Scientist: The target is the YlqD protein from Paraliobacillus, with this sequence: MQIIKQIKVRQVVTEMSRSLLAKKFKKRIDQLEQECQQLSFEQKRMERQKPLDRQKVKVKFQKEIDNRKEKQAHIQHQLEAIHTLPLESEIEEREVQALVDVEVGMEWNKVITDQVIVVKDGIIIRIHEVGEKNE

The starting nanobody, numbered sequentially along its chain, is: QVQLQESGGGLVQPGGSLRLSCAASGFTLSDSFTSWVRQAPGEGREWVSSITGYDGITYYADSVKGRFTIARDNVKNTLYLLMDSLKSDDTAVYYCARLDLRRASSSWGQGTQVTVSS

Modelled complex:
């Protein structure tokens, strides 16, 4: 019988991973700017198609644009802070799911213990269980 | 919706102590990488401290190591920064932030002012 287990993936901060992270954030900012430009274009088109609903169309599109501008501002703040992250810090990147076989006779606590994968510059350098809490 | 709200800032004398709080909603702190970041007047944002989800591993900037402690209350879903031995160069707006590396996004609170002045 199989169960699903969540696994945290952590990224070690290196000069290379910090640079790649900054590029990723800059790309996301550019993508959001392109979305804002597309939304502005669609707004103008929709206002011409529905002149009696012009104000309703304007309000709807402006909410979408403002949402994306807020996301951009947050990412910009992160870009400012990224160079002060200490080298060798482990930042949580994502979660992945694994299928785990369970059978009669297994230790339940070992089966359900969460795991962490630590990646440094594309290489898995450590896999450990979260159940060893340092409190 | 992810929301972060900082509180606990104020005016304190050098050598004093403060505890900052960050109430989180829309996500679970114990599942997330969360941080304190500060911004002094006329400067960029400087990372201060972080805590990992699940096992609660903590990281500190060298400038605050040994003086500041990051802590998490999972019942209240609240992040803390305990600041001791405060110096004038700790004067800043302090933000609580959640970083999502996969989506290249972050969430930030509005900040709380800490002023260390004699």
């Amino acid at each position: 019988m199989q169960i699903i287990k969540q696994i945290k993936v952590r990224q070690v901060v290196t000069e290379m991973s910090r640079s790649l992270l900054a590029k990723k954030f800059k790309k996301r900012i550019d993508q959001l700017e392109q979305e804002c430009q597309q939304l502005s274009f669609e707004q103008k088109r929709m206002e011409r198609q529905k002149p009696l609903d012009r104000q309703k169309v304007k309000v709807k599109f402006q909410k979408e644009i403002d949402n994306r501008k807020e996301k951009q501002a947050h990412i910009q703040h992160q870009l400012e802070a990224i160079h002060t992250l200490p080298l060798e810090s482990e930042i949580e990147e994502r979660e992945v799911q694994a299928l785990v076989d369970v059978e009669v006779g297994m230790e339940w606590n070992k089966v359900i213990t969460d795991q962490v994968i630590v990646v440094k510059d594309g290489i898995i350098i450590r896999i450990h269980e979260v159940g060893e809490k340092n409190e | 919706q992810v929301q972060l709200q900082e509180s606990g800032g104020g005016l304190v004398q050098p050598g004093g102590s403060l505890r900052l709080s960050c109430a989180a909603s829309g996500f679970t702190l114990s599942d997330s990488f969360t941080s304190w970041v500060r911004q002094a007047p006329g400067e960029g944002r400087e990372w201060v401290s972080s805590i990992t989800g699940y096992d609660g591993i903590t990281y500190y900037a060298d400038s605050v190591k040994g003086r500041f402690t990051i802590a998490r209350d999972n019942v209240k879903n609240t992040l803390y920064l305990l600041m001791d031995s405060l110096k004038s160069d700790d004067t800043a707006v302090y933000y609580c932030a959640r970083l999502d590396l996969r989506r290249a996004s972050s969430s930030w609170g509005q900040g709380t002012q800490v002023t260390v002045s004699s």

Colleague: All structures and outcomes here are computed predictions, so experiments might show something different.

Scientist: What does F33N do in the binder's CDR1?

Colleague: Phe33 rests against target Ile91 and Glu92, and its backbone hydrogen-bonds to Glu92. With asparagine, predicted affinity falls sharply, so the starting design remains the incumbent. The mutant has no reliable bound structure, but a small polar amide is probably a poor substitute for the ring's broad nonpolar surface.

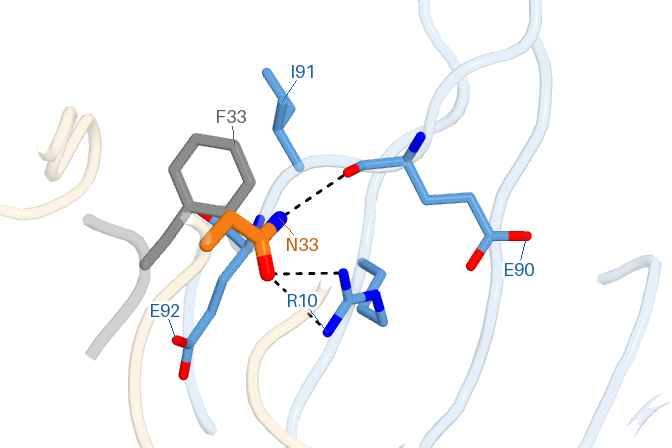
F33N is shown near target Arg10, Glu90, Ile91 and Glu92, with the old side chain gray, the new one orange and target residues blue. The close-ups each come from a single predicted structure, whose polar contacts are dashed; the discussion ignores those that don't recur across predictions.

Scientist: And G53S, in CDR2?

Colleague: Gly53 makes a backbone hydrogen bond to target Glu92. The replacement brings a large predicted gain and becomes the incumbent. Ser53 bonds through its backbone to target Arg10 and Glu92, and through its hydroxyl to Glu92. These bonds seem to outweigh the packing lost elsewhere, between binder Phe33 and target Glu92 and between binder Arg102 and target Arg94.

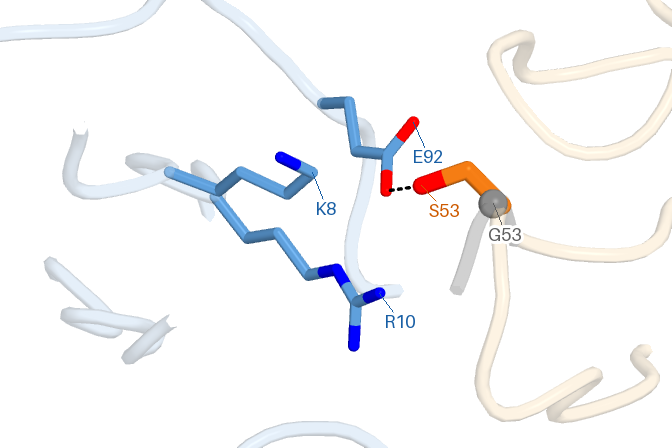
G53S is shown with target Lys8, Arg10 and Glu92.

Scientist: With Ser53 in place, how does R103D fare?

Colleague: Arg103, in CDR3, only grazes target Arg28. The modelled interface deteriorates badly, and arginine stays. No convincing binding arrangement emerges, and so faint an original contact does not explain the loss. Reversing the charge may disturb the loop itself.

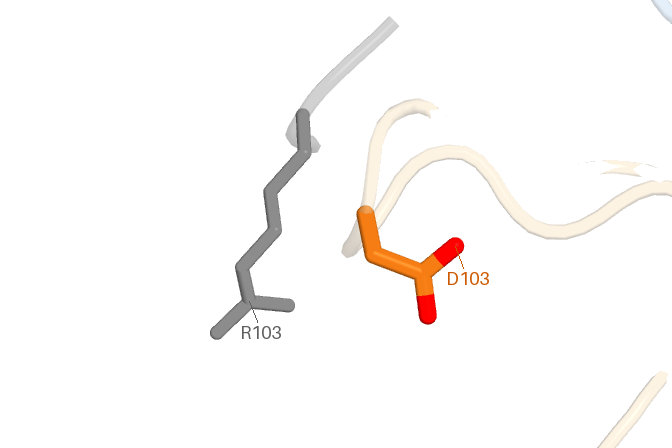
R103D is shown with no target residue close enough to draw.

Scientist: What about S106G, further along that loop?

Colleague: The side chain of Ser106 hydrogen-bonds to the backbone of target His74. Predicted affinity decreases steeply, so the incumbent stands. The mutant cannot be placed on the target with confidence. Glycine removes the hydroxyl and makes the backbone more flexible, and either could be responsible.

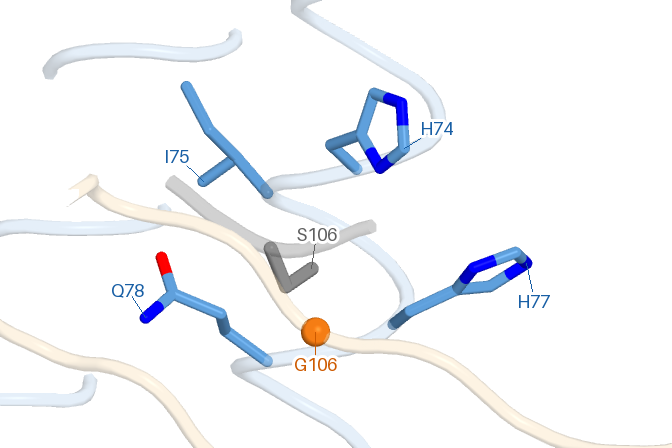
S106G appears beside target His74, Ile75, His77 and Gln78.

Scientist: Back in CDR2, what happens with D55T?

Colleague: Asp55 forms a salt bridge with target Arg10. The result is a large predicted loss, and threonine is not kept. Its contacts are uncertain, as no dependable pose is found. Perhaps this short, branched side chain gives up the salt bridge without being able to reach another partner.

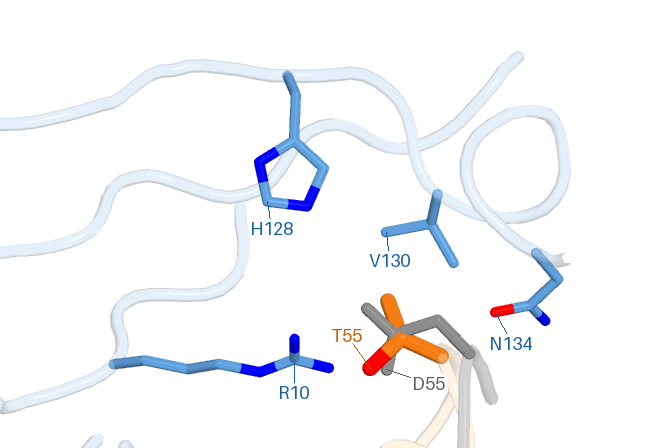
The D55T mutant is laid onto the earlier design's pose, near target Arg10, His128, Val130 and Asn134.

Scientist: How does S53N compare with the incumbent?

Colleague: Ser53 has its backbone bonds to target Arg10 and Glu92, plus the hydroxyl bond to Glu92. Predicted affinity falls a long way, so serine is retained. The mutant's placement is unresolved, but the larger amide may not fit where the hydroxyl makes its bond.

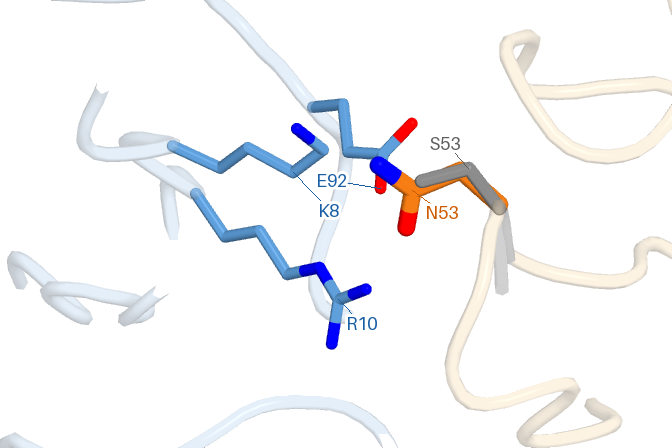
The S53N mutant is overlaid on the earlier design's pose, with target Lys8, Arg10 and Glu92.

Scientist: What does S32Q do?

Colleague: Ser32, in CDR1, has no lasting contact with the target. With glutamine the modelled interface deteriorates severely, and the incumbent is unchanged. There is no trustworthy pose, and the contacts offer no explanation. A longer side chain could distort the loop next to binder Phe33.

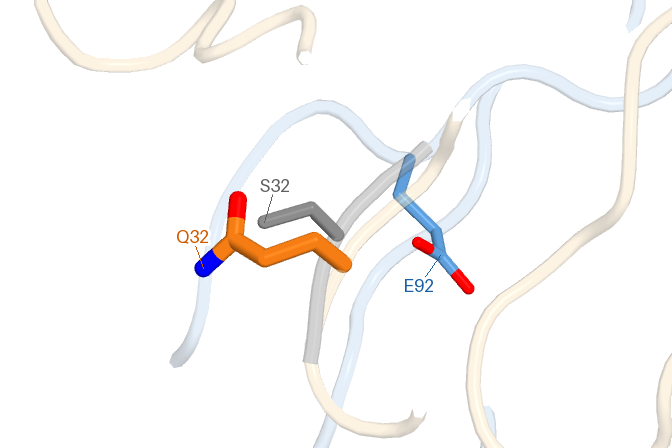
S32Q is shown with target Glu92.

Scientist: And L99D, in CDR3?

Colleague: Leu99 nestles against Phe25 and Gln78, both on target helices. A heavy predicted loss follows, so leucine stays. The mutant settles into no clear binding mode. Aspartate probably sacrifices nonpolar packing while putting a charge beside an aromatic ring, where shedding its water would be costly.

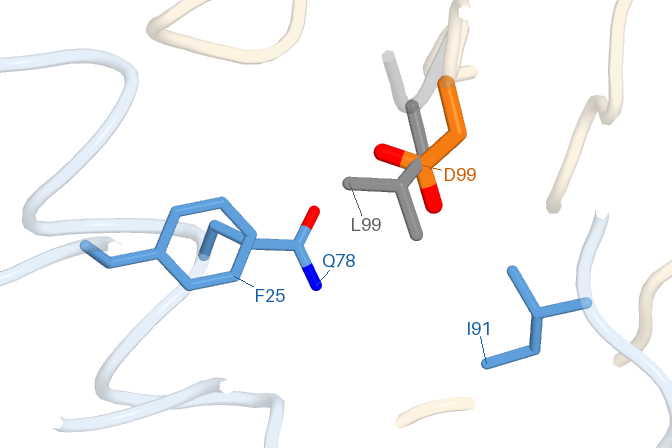
The L99D mutant is laid onto the earlier design's pose, beside target Phe25, Gln78 and Ile91.

Scientist: What comes of S53H?

Colleague: This again replaces the serine that bonds to target Arg10 and Glu92. Predicted affinity decreases greatly, and Ser53 is carried forward. The new contacts cannot be assigned reliably. Taken with asparagine, histidine suggests that this spot against the target's strands has room for only a small side chain.

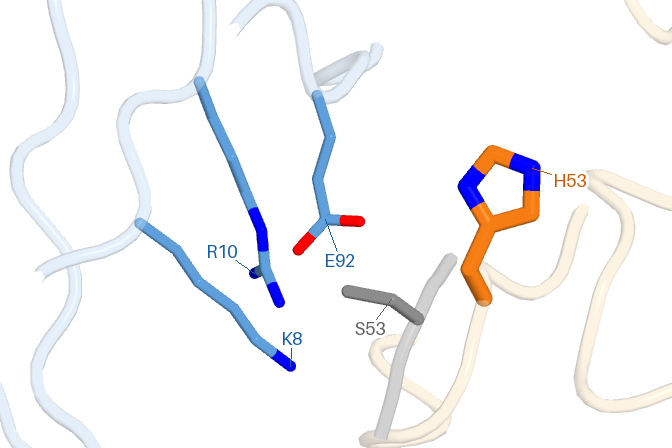
S53H appears with target Lys8, Arg10 and Glu92.

Scientist: What about D55K?

Colleague: This reverses the charge of Asp55, the salt-bridge partner of target Arg10. The predicted loss is large, and the incumbent holds. No bound arrangement is well supported, though a positive lysine near that arginine could plausibly turn attraction into repulsion.

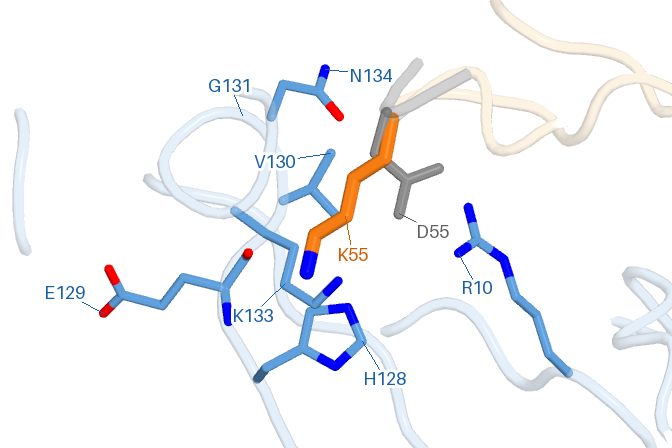
The D55K mutant is overlaid on the earlier design's pose, near target residues including Arg10, Glu129, Val130 and Lys133.

Scientist: How does S105P fare in CDR3?

Colleague: Ser105 lightly brushes target Phe25 and Ile75. Predicted affinity falls markedly, so proline is dropped. The mutant has no credible pose, and those slight contacts say little about why. Proline restricts the backbone and removes its amide hydrogen, which may force the loop out of shape.

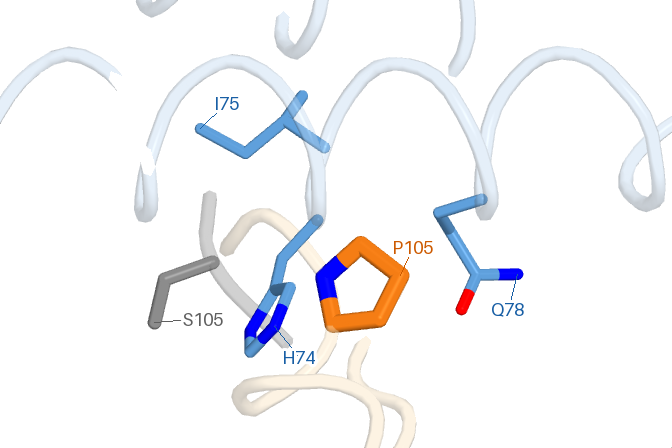
The S105P mutant is laid onto the earlier design's pose, beside target His74, Ile75 and Gln78.

Scientist: And D55Q?

Colleague: Asp55 still pairs with target Arg10 in the incumbent. With glutamine, predicted affinity rises, and this mutant takes over. Gln55 lies against target Glu90 and hydrogen-bonds to its backbone, while binder Arg102 gains packing and a salt bridge with target Glu92. The bridge to Arg10 is therefore dispensable. A long, neutral amide may suit an alternative site that threonine and lysine cannot use, although the Arg102 contacts may also contribute.

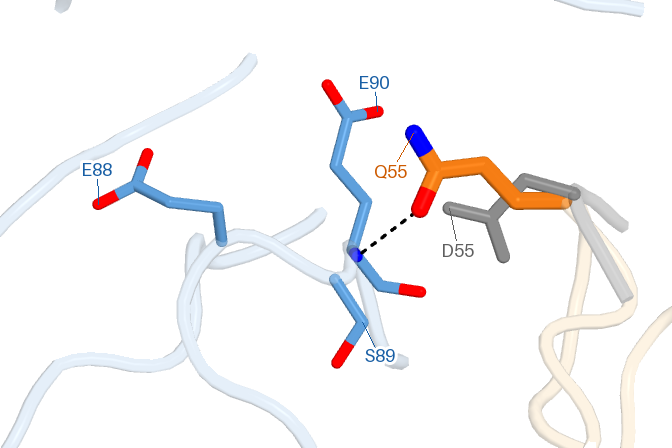
D55Q is shown with the old binder laid onto the new pose, near target Glu88, Ser89 and Glu90.

Scientist: On top of Ser53 and Gln55, what does Y59W do?

Colleague: In the incumbent, Tyr59 of CDR2 sits against target Ala81, Thr84, Leu85 and Pro86, and hydrogen-bonds to the backbone of Ala81. The modelled interface improves, making this the new incumbent. Trp59 keeps those contacts and adds a hydrogen bond to Thr84, and its larger ring probably covers this helix end and adjoining loop better.

Contacts also shift around target Glu92. It gains hydrogen bonds from binder Ser53 and the Phe33 backbone, and is no longer close to the like charge of binder Asp100, but loses its packing and salt bridge with binder Arg102.

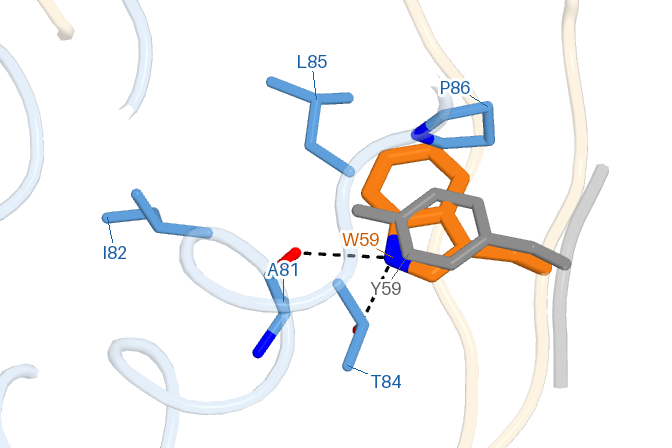
Y59W is shown with target Ala81, Ile82, Thr84, Leu85 and Pro86.

Scientist: What happens with R102S?

Colleague: At this point Arg102, in CDR3, only skims target Lys24 and Glu93. Predicted affinity is essentially unchanged, so the incumbent keeps arginine. Ser102 makes a backbone hydrogen bond to Lys24. The long, charged side chain apparently contributes little in this setting.

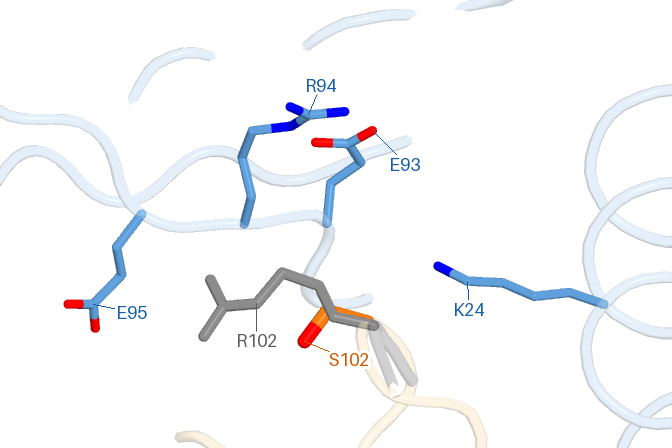
R102S appears near target Lys24, Glu93, Arg94 and Glu95.

Scientist: And A104V, in the same loop?

Colleague: Ala104 is tucked against target Lys24, Phe25 and Arg28. The modelled interface holds about level, and alanine stays. Valine touches the same residues, while the backbone bond from binder Phe33 to target Glu92 disappears. The extra bulk seems to be tolerated without finding a new partner.

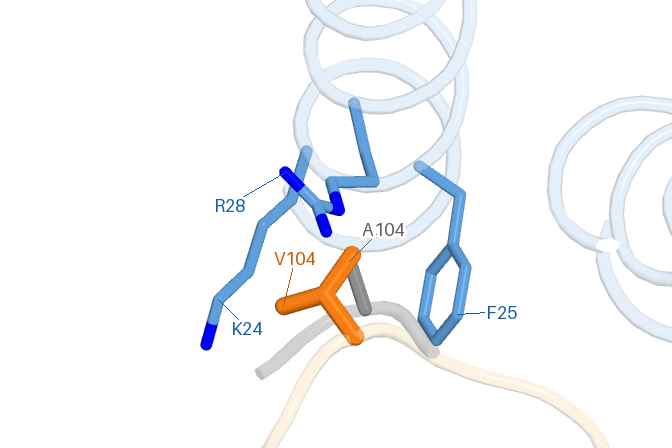
A104V is shown with target Lys24, Phe25 and Arg28.

Scientist: Which design ranks best overall?

Colleague: The one carrying G53S, D55Q and Y59W, which shows a large predicted gain over the start and has a confidently modelled interface. Its sequence is: QVQLQESGGGLVQPGGSLRLSCAASGFTLSDSFTSWVRQAPGEGREWVSSITSYQGITWYADSVKGRFTIARDNVKNTLYLLMDSLKSDDTAVYYCARLDLRRASSSWGQGTQVTVSS

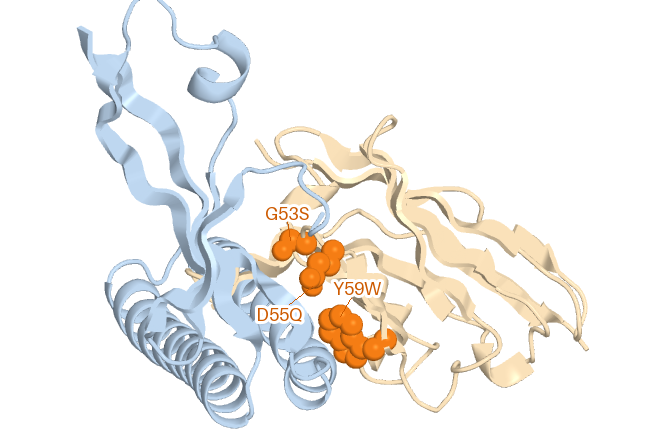
The whole final complex is shown with the target pale blue, the binder pale orange and the side chains that differ from the start as orange spheres.

Scientist: So what does this target want from a binder?

Colleague: Along the target's strands, the predictions favor neutral hydrogen-bonding side chains of a suitable length: a small serine at binder position 53 for target Glu92, and glutamine at 55. The glutamine's role is less certain, since its contact with target Glu90 does not persist in the final model. At binder position 59 they favor tryptophan, which both covers and hydrogen-bonds to the target patch from Ala81 to Pro86.

They also favor keeping the binder's nonpolar Phe33 and Leu99 and the hydroxyl of Ser106. In the final model, Phe33 meets target Ala81 and Leu85, Leu99 meets target Phe25 and Gln78, and Ser106 bonds to Gln78. Binder Leu101 and the framework's Arg45, Trp47 and Trp108 carry contacts too, though no mutant tests them. Binder positions 102 and 104 accept serine and valine respectively, without clear benefit.

The binder replacements to avoid, on these predictions, are larger side chains at 53, threonine or lysine at 55, asparagine at 33 and aspartate at 99. The same goes for glutamine at 32, aspartate at 103, proline at 105 and glycine at 106, which may upset loop shape even where contact with the target is slight.